# Reshaping an antibody Fv against a Streptomyces S1 motif protein

Our target is an S1 motif domain-containing protein from Streptomyces: MTTEQSWEGAKRTYPLGSVAQGRVKDRFPYGVFLELDDAPGVNGFLDLVSYNPDGTLNDPEIPPVPLPQVGDRVEGVVADHVDRDRQIRIRVGPPFWES

We start from this antibody Fv, with each chain numbered sequentially: VH: EVQLVQSGAEVKKPGSSVKVSCKASGGTFSNYNFSWVRQAPGQGLEWMGGIIRFLDAINYAQKFQGRVTITADESTSTAYMELSSLRSEDTAVYYCARGDENGGLWFESWGQGTLVTVSS VL: NFMLTQPHSVSESPGKTVTISCTRSSGSIGSNSVYWYQQRPGSAPTTVIYRNDKRPSGVPDRFSGSIDSSSNSASLTISGLKTEDEADYYCQSTADTDPALVFGGGTKLTVL

Modelled complex:
């Protein structure tokens, strides 16, 4: 199966708005890469501004919740399919602009 | 397999600038981070800065902020690093390095290195 | 930010096992992945371990990586040492808040 075939399959497995579960495989200041349970070999990505488990990200008086660490389990909602990066983008909690 | 081919060695005078190129064989820059890492004689590896594709941004190590400029030409799959106001302490081998297709800040591939000698 | 501290040098005989440590000065070693590079004399670095314990294609399985939370360190272990393993070894991680890299100081491995 080619990289592009795996990517197209992952988009069908994880439609926008669906729930995705995975484990953090790599962590950087701008976000974490996830190994998704139902699309091995395709990256999930949870960026810094999409990690809002307490709904407080838009409140400048409350420090942001730290990103999950390598090995942590994550559950979120599929927010985007980014073809350029072949990434399933995940959001945890409400969008920061809705709080 | 990608190969990173760098421009040749340079001898420079203090106060001048140097621009080193790094061409990716296979012709693609998409989804990859590129970094510049230098190594003075007998010293360890020192990160200078890099292109972070996820952020569509270039980030520089604080030590080099204001003296280093990193650019890329996607049409030629070539990254560039320019270091200005050269000093003798800048004598080093300069490496380019490419990340993986996932967008992480680590190096899957390294260029052969470019020796820059700064002498009066 | 944090530092990664490695021993300056280690040595061991062919056929034996060596472990190179990489100790993180602040915060948890487990927060971000650790990567290991090998640099033979006169050559560019090459990657021998990524994401703590994984080997790129072509790297022998006698190279292994591990994380130890109790000592707040990562380790590169090379078993069955060969003379071609004589090289400098660098650990690397990513800073916590700035997208910048953190290298260890490097360890010279001598195979006697």

Every structure and every effect on binding here comes from a computational prediction, and none has been measured.

## Light A95Y

Modeling suggests that with light A95Y, the binder keeps about the same affinity. The alanine, in CDR-L3, only grazes target P29, and the much larger tyrosine does no more. The added ring apparently finds nothing to hold, so we keep the starting design.

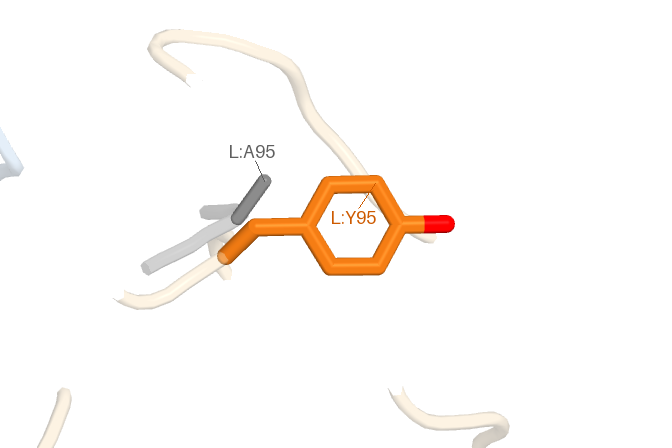
Light A95Y, with the old side chain gray and the new one orange; target residues, blue in close-ups, are too distant to appear here. Here and below, any dashes link polar atoms that lie close in one sampled model; the description keeps to bonds found in a majority of the models.

## Light D96R

What light D96R does to predicted binding is reduce it sharply. The CDR-L3 aspartate lies at the fringe of target R27 and P29, and with arginine there, the binder cannot be placed reliably. Putting a positive charge near target R27 plausibly causes repulsion.

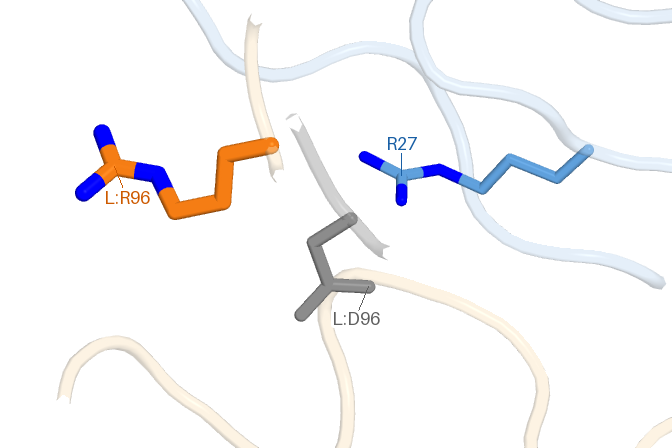
Light D96R beside target R27.

## Heavy L105F and light S31Y

Heavy L105F with light S31Y is likely a large setback. The CDR-H3 leucine rests against target F28, and the CDR-L1 serine hydrogen-bonds to target Q69. This candidate yields no trustworthy complex. Either ring might crowd its site, but we cannot tell which is responsible.

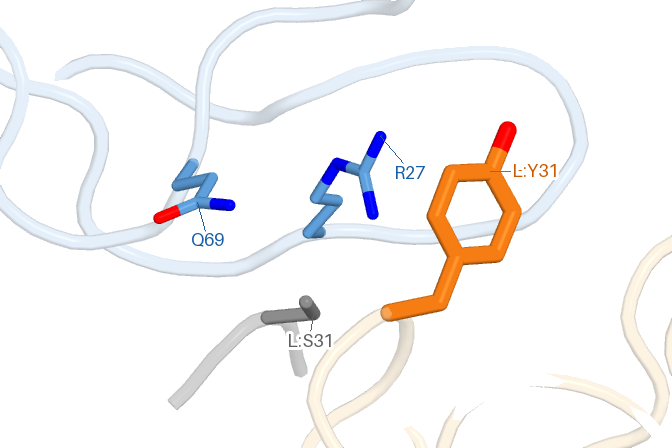
Light S31Y with target R27 and Q69.

## Heavy R53H and light G30S

Should we make heavy R53H and light G30S, recognition is expected to deteriorate. Heavy R53, in CDR-H2, hydrogen-bonds through its backbone to target R84, while light G30, in CDR-L1, just brushes target V70. Histidine could in principle keep a backbone bond, and the new binding geometry is uncertain, so the contacts leave this loss unexplained.

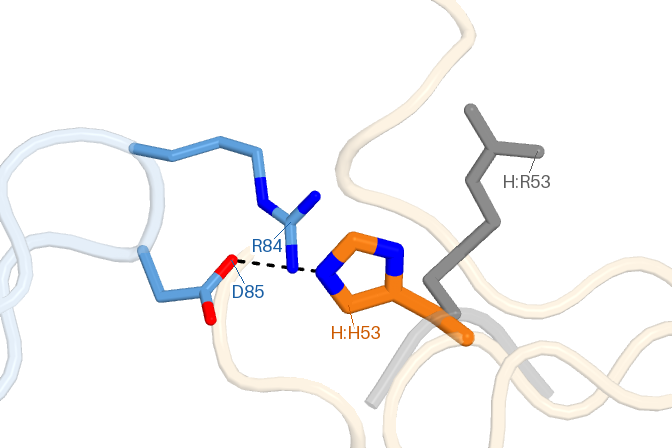
Heavy R53H near target R84 and D85.

## Light S33N

Now take light S33N. Predicted affinity for the target: improved. The CDR-L1 serine hydrogen-bonds to target D26. Asparagine keeps that bond, adds one to the backbone of target K25, and leans against target V70.

Nearby, light S31 gains a backbone-to-backbone bond with target V70, and light D96 forms a salt bridge with target R27, although light R51 slips off target K25. The longer amide seems to reach polar partners that serine cannot. We carry this candidate forward as the best design so far.

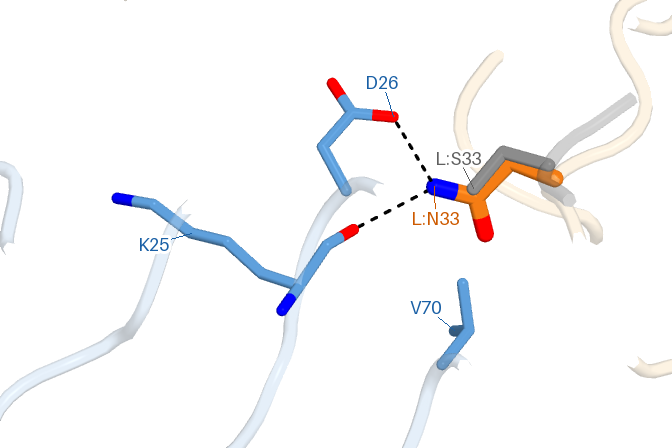
Light S33N among target K25, D26 and V70.

## Light T94I

Modeling suggests that light T94I leaves affinity about where it is. In the best design so far, this CDR-L3 threonine only skims target R27. Isoleucine settles against target F28, a reasonable hydrophobic pairing, but apparently too little to matter. The threonine stays.

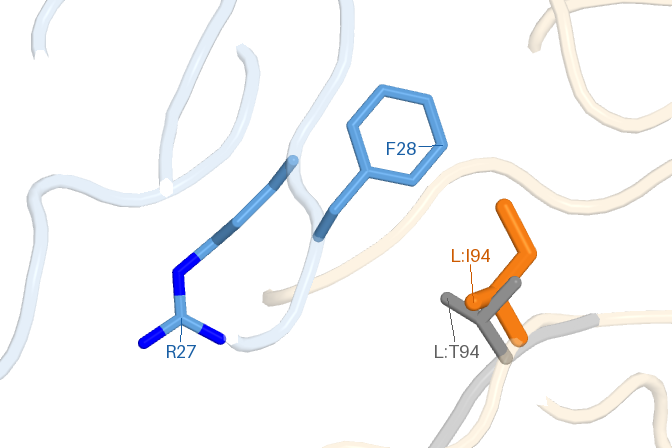
Light T94I with target R27 and F28.

## Light G30K and light N33I

What light G30K and N33I do to modeled binding is weaken it greatly. In CDR-L1, isoleucine cannot make the asparagine's side-chain bonds to target K25 and D26, and lysine brings bulk and charge where glycine hardly meets target V70. Either could hurt, and no dependable arrangement of the complex emerges.

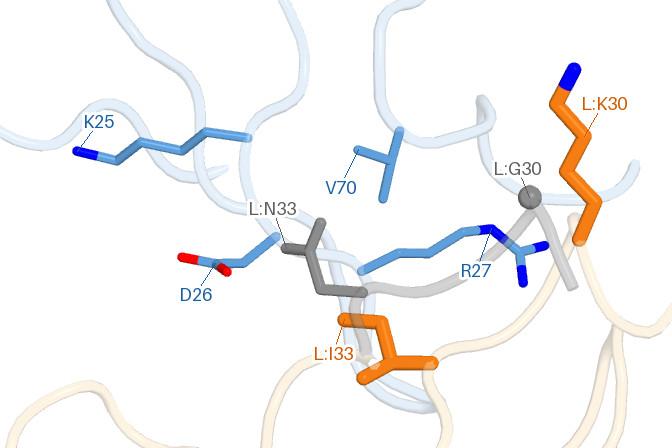
Light N33I and G30K with target K25, D26, R27 and V70.

## Heavy N31R and light T94Y

Should we make heavy N31R and light T94Y, recognition is predicted to improve greatly. In CDR-H1, the asparagine only grazes target R84. Arginine hydrogen-bonds to that residue's backbone and lies against target R86, despite their like charges. In CDR-L3, tyrosine trades the threonine's faint touch on target R27 for packing against target F28.

CDR-H2 responds too: heavy I52 meets target F28, and heavy F54 leaves target Y30 and gains D85 and Q87. Light R51 loses a salt bridge to target D26. The gain may reflect a better fit across several loops, though we cannot credit either swap alone. Both join light S33N in the best design so far.

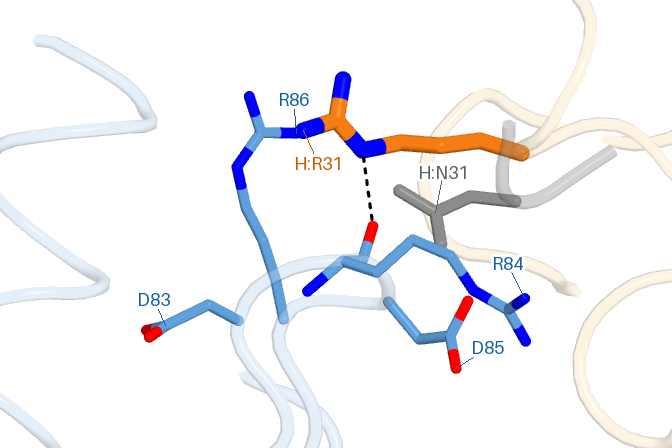
Heavy N31R alongside target D83, R84, D85 and R86.

## Light N32F and light A95G

Light N32F with light A95G is likely a setback. In CDR-L1, a hydrogen bond to target R27 gives way to ring packing, while in CDR-L3, glycine stays as marginal to target P29 as alanine. Heavy I52 and L55 also come off target F28. The missing bond or a looser loop could be the cost, and we keep neither swap.

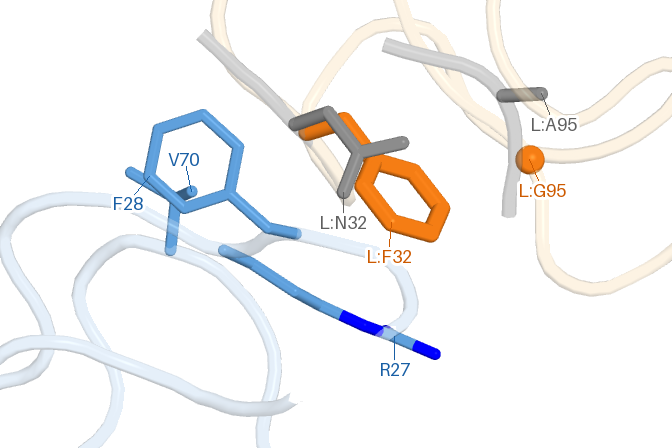
Light N32F and A95G with target R27, F28 and V70.

## Heavy F54Y

Consider heavy F54Y. Computed affinity: much worse. This CDR-H2 phenylalanine nestles among target F33, F45, D85 and Q87. Of those, tyrosine keeps only F45, and it touches target Y30 instead of the rest, while heavy L55 loses target F28. All we have added is a hydroxyl, which suggests that the site lacks either the room or a polar partner for it.

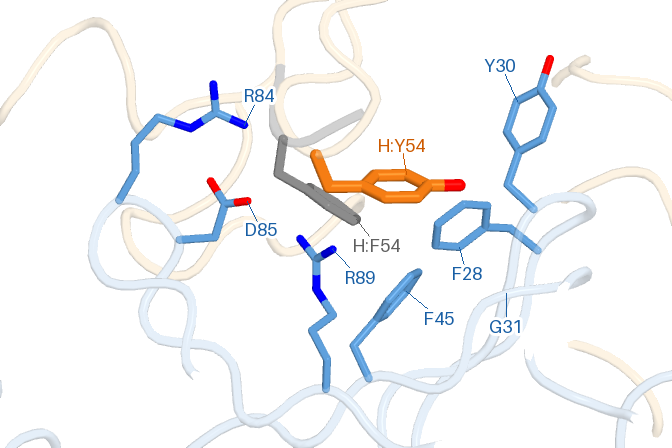
Heavy F54Y amid target residues including F28, Y30, F45 and D85.

## Heavy R31N and light Y94S

Modeling suggests that with heavy R31N and light Y94S, the binder loses affinity. The restored asparagine has no lasting contact, giving up target R84 and R86. Serine bonds to the backbone of target R27 but abandons F28, as do heavy I52 and L55. This supports the arginine and tyrosine as a pair, though again we cannot separate them.

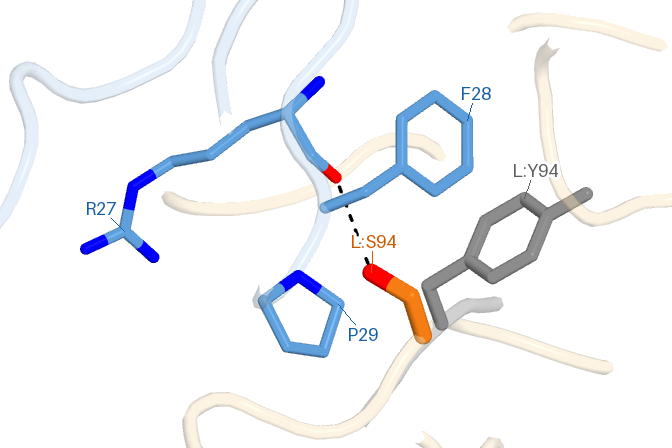
Light Y94S beside target R27, F28 and P29.

## Heavy N102T and light Y35H

What heavy N102T and light Y35H do to predicted binding is cut it severely. In CDR-H3, threonine preserves the asparagine's backbone bond to target N43. In CDR-L1, histidine loses the tyrosine's bond to target D26, perhaps because it is too short. Heavy F54 also loses target D85 and Q87, although light R51 regains its salt bridge. We might suspect the histidine, but this candidate does not isolate it.

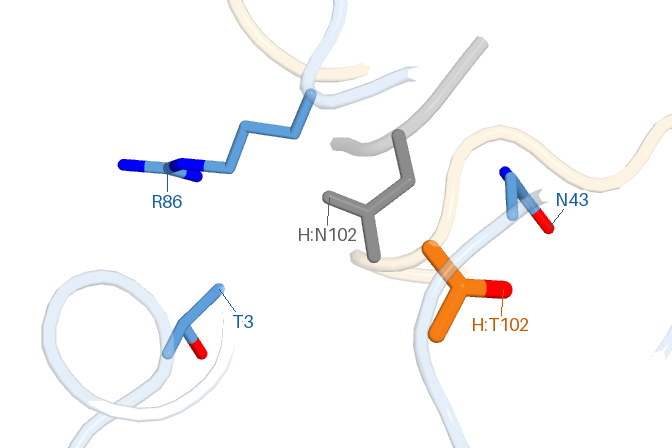
Heavy N102T with target T3, N43 and R86.

## Heavy G103P

Heavy G103P is likely a major setback. The CDR-H3 glycine scarcely reaches target F33, whereas proline presses against target D26, F28 and F33. Locally that looks attractive, but heavy I52 loses target F28, and heavy F54 loses target D85 and Q87. The rigid ring may distort the loop or wedge its neighbors away.

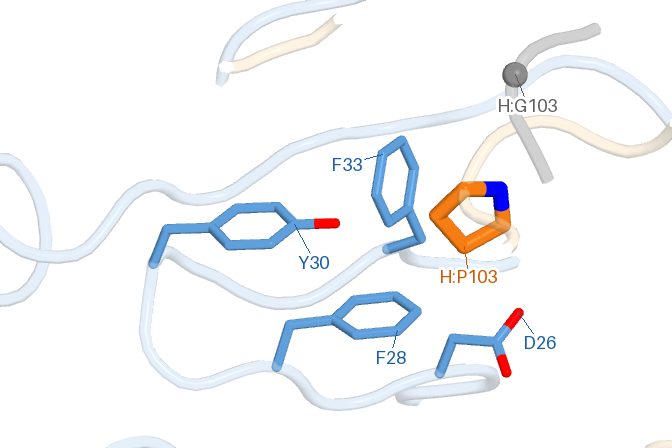
Heavy G103P with target D26, F28, Y30 and F33, the old binder laid onto the new pose.

## Heavy N102S and light D96L

Should we make heavy N102S and light D96L, recognition is expected to deteriorate badly. Heavy N102 bonds to target N43 through its backbone, which serine might also manage. Leucine, however, cannot replace the salt bridge from light D96 to target R27. That reading agrees with light D96R, but with paired swaps and no reliable structure, it remains an inference.

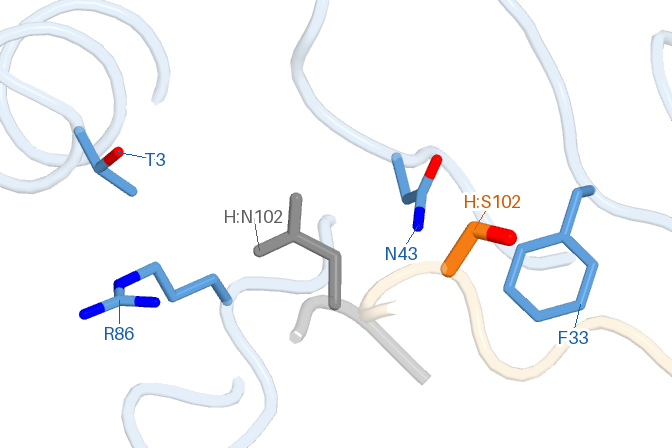
Heavy N102S with target T3, F33, N43 and R86, the variant laid onto the earlier design's pose.

## Light D98L

Here is light D98L. Predicted affinity: essentially maintained. Aspartate and leucine alike only brush target P29 from CDR-L3. This aspartate has no salt bridge to the target to lose, which may be why its charge is dispensable. The best design so far stands.

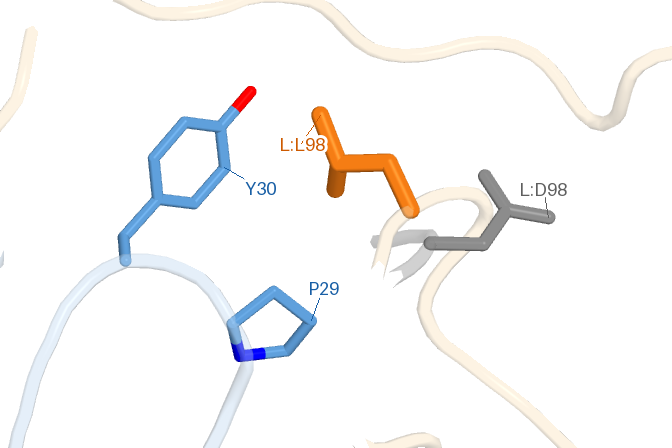
Light D98L near target P29 and Y30.

## Heavy N59I

Modeling suggests that with heavy N59I, the binder roughly retains its affinity. The CDR-H2 asparagine both hydrogen-bonds to target Y30 and rests against it, and isoleucine keeps only the packing. Among other shifts, heavy I52 loses target F28 while heavy F54 picks it up, and the backbones of heavy R53 and F54 bond to target R84 and R89. Gains and losses appear to cancel, and the swap is not kept.

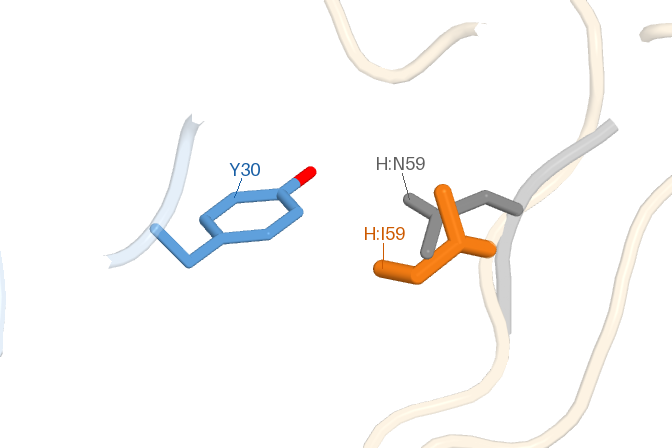
Heavy N59I beside target Y30.

## The final design: light S33N, heavy N31R and light T94Y

The best design overall carries these three swaps and is predicted to bind far better than the start, with a confidently modeled interface.

Here is its sequence: VH: EVQLVQSGAEVKKPGSSVKVSCKASGGTFSRYNFSWVRQAPGQGLEWMGGIIRFLDAINYAQKFQGRVTITADESTSTAYMELSSLRSEDTAVYYCARGDENGGLWFESWGQGTLVTVSS VL: NFMLTQPHSVSESPGKTVTISCTRSSGSIGSNNVYWYQQRPGSAPTTVIYRNDKRPSGVPDRFSGSIDSSSNSASLTISGLKTEDEADYYCQSYADTDPALVFGGGTKLTVL

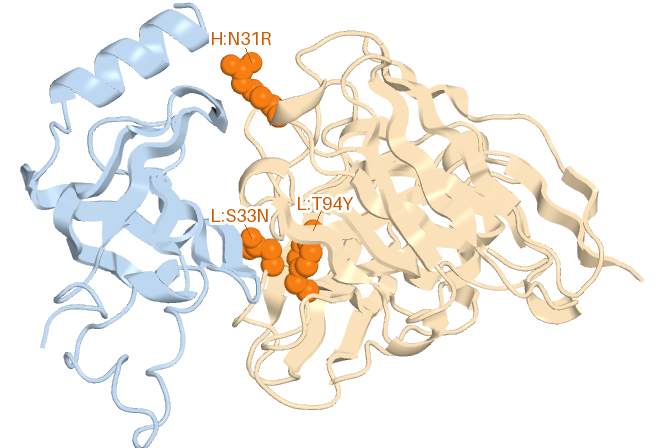
The whole final complex, with the target pale blue, the binder pale orange and the side chains that differ from the start as orange spheres.

## What this target wants

On the light chain, the predictions favor polar partners for the target's K25 to R27 stretch. That means asparagine at light 33 for the K25 backbone and D26, tyrosine at light 35 for D26, and light N32 and the negative charge of light D96 for R27. The small light S31 bonds to neighboring target Q69 and V70.

Around the target's aromatic residues, they favor well-fitted hydrophobic packing. Heavy F54 puts a plain phenyl ring against target F33 and F45. Heavy I52, L55 and L105 and light Y94 gather on target F28, while heavy L55 and light P99 help cover target Y30. Light Y94 is favored together with heavy R31, whose long side chain reaches the backbone of target R84.

The predictions argue against tyrosine at heavy 54, proline for the glycine at heavy 103 and arginine at light 96. More tentatively, since those swaps come in pairs, they argue against removing the hydrogen bonds of CDR-L1. The swaps tried at light 95, light 98 and heavy 59 change little on their own. So when you see a new contact, check what the other loops give up for it.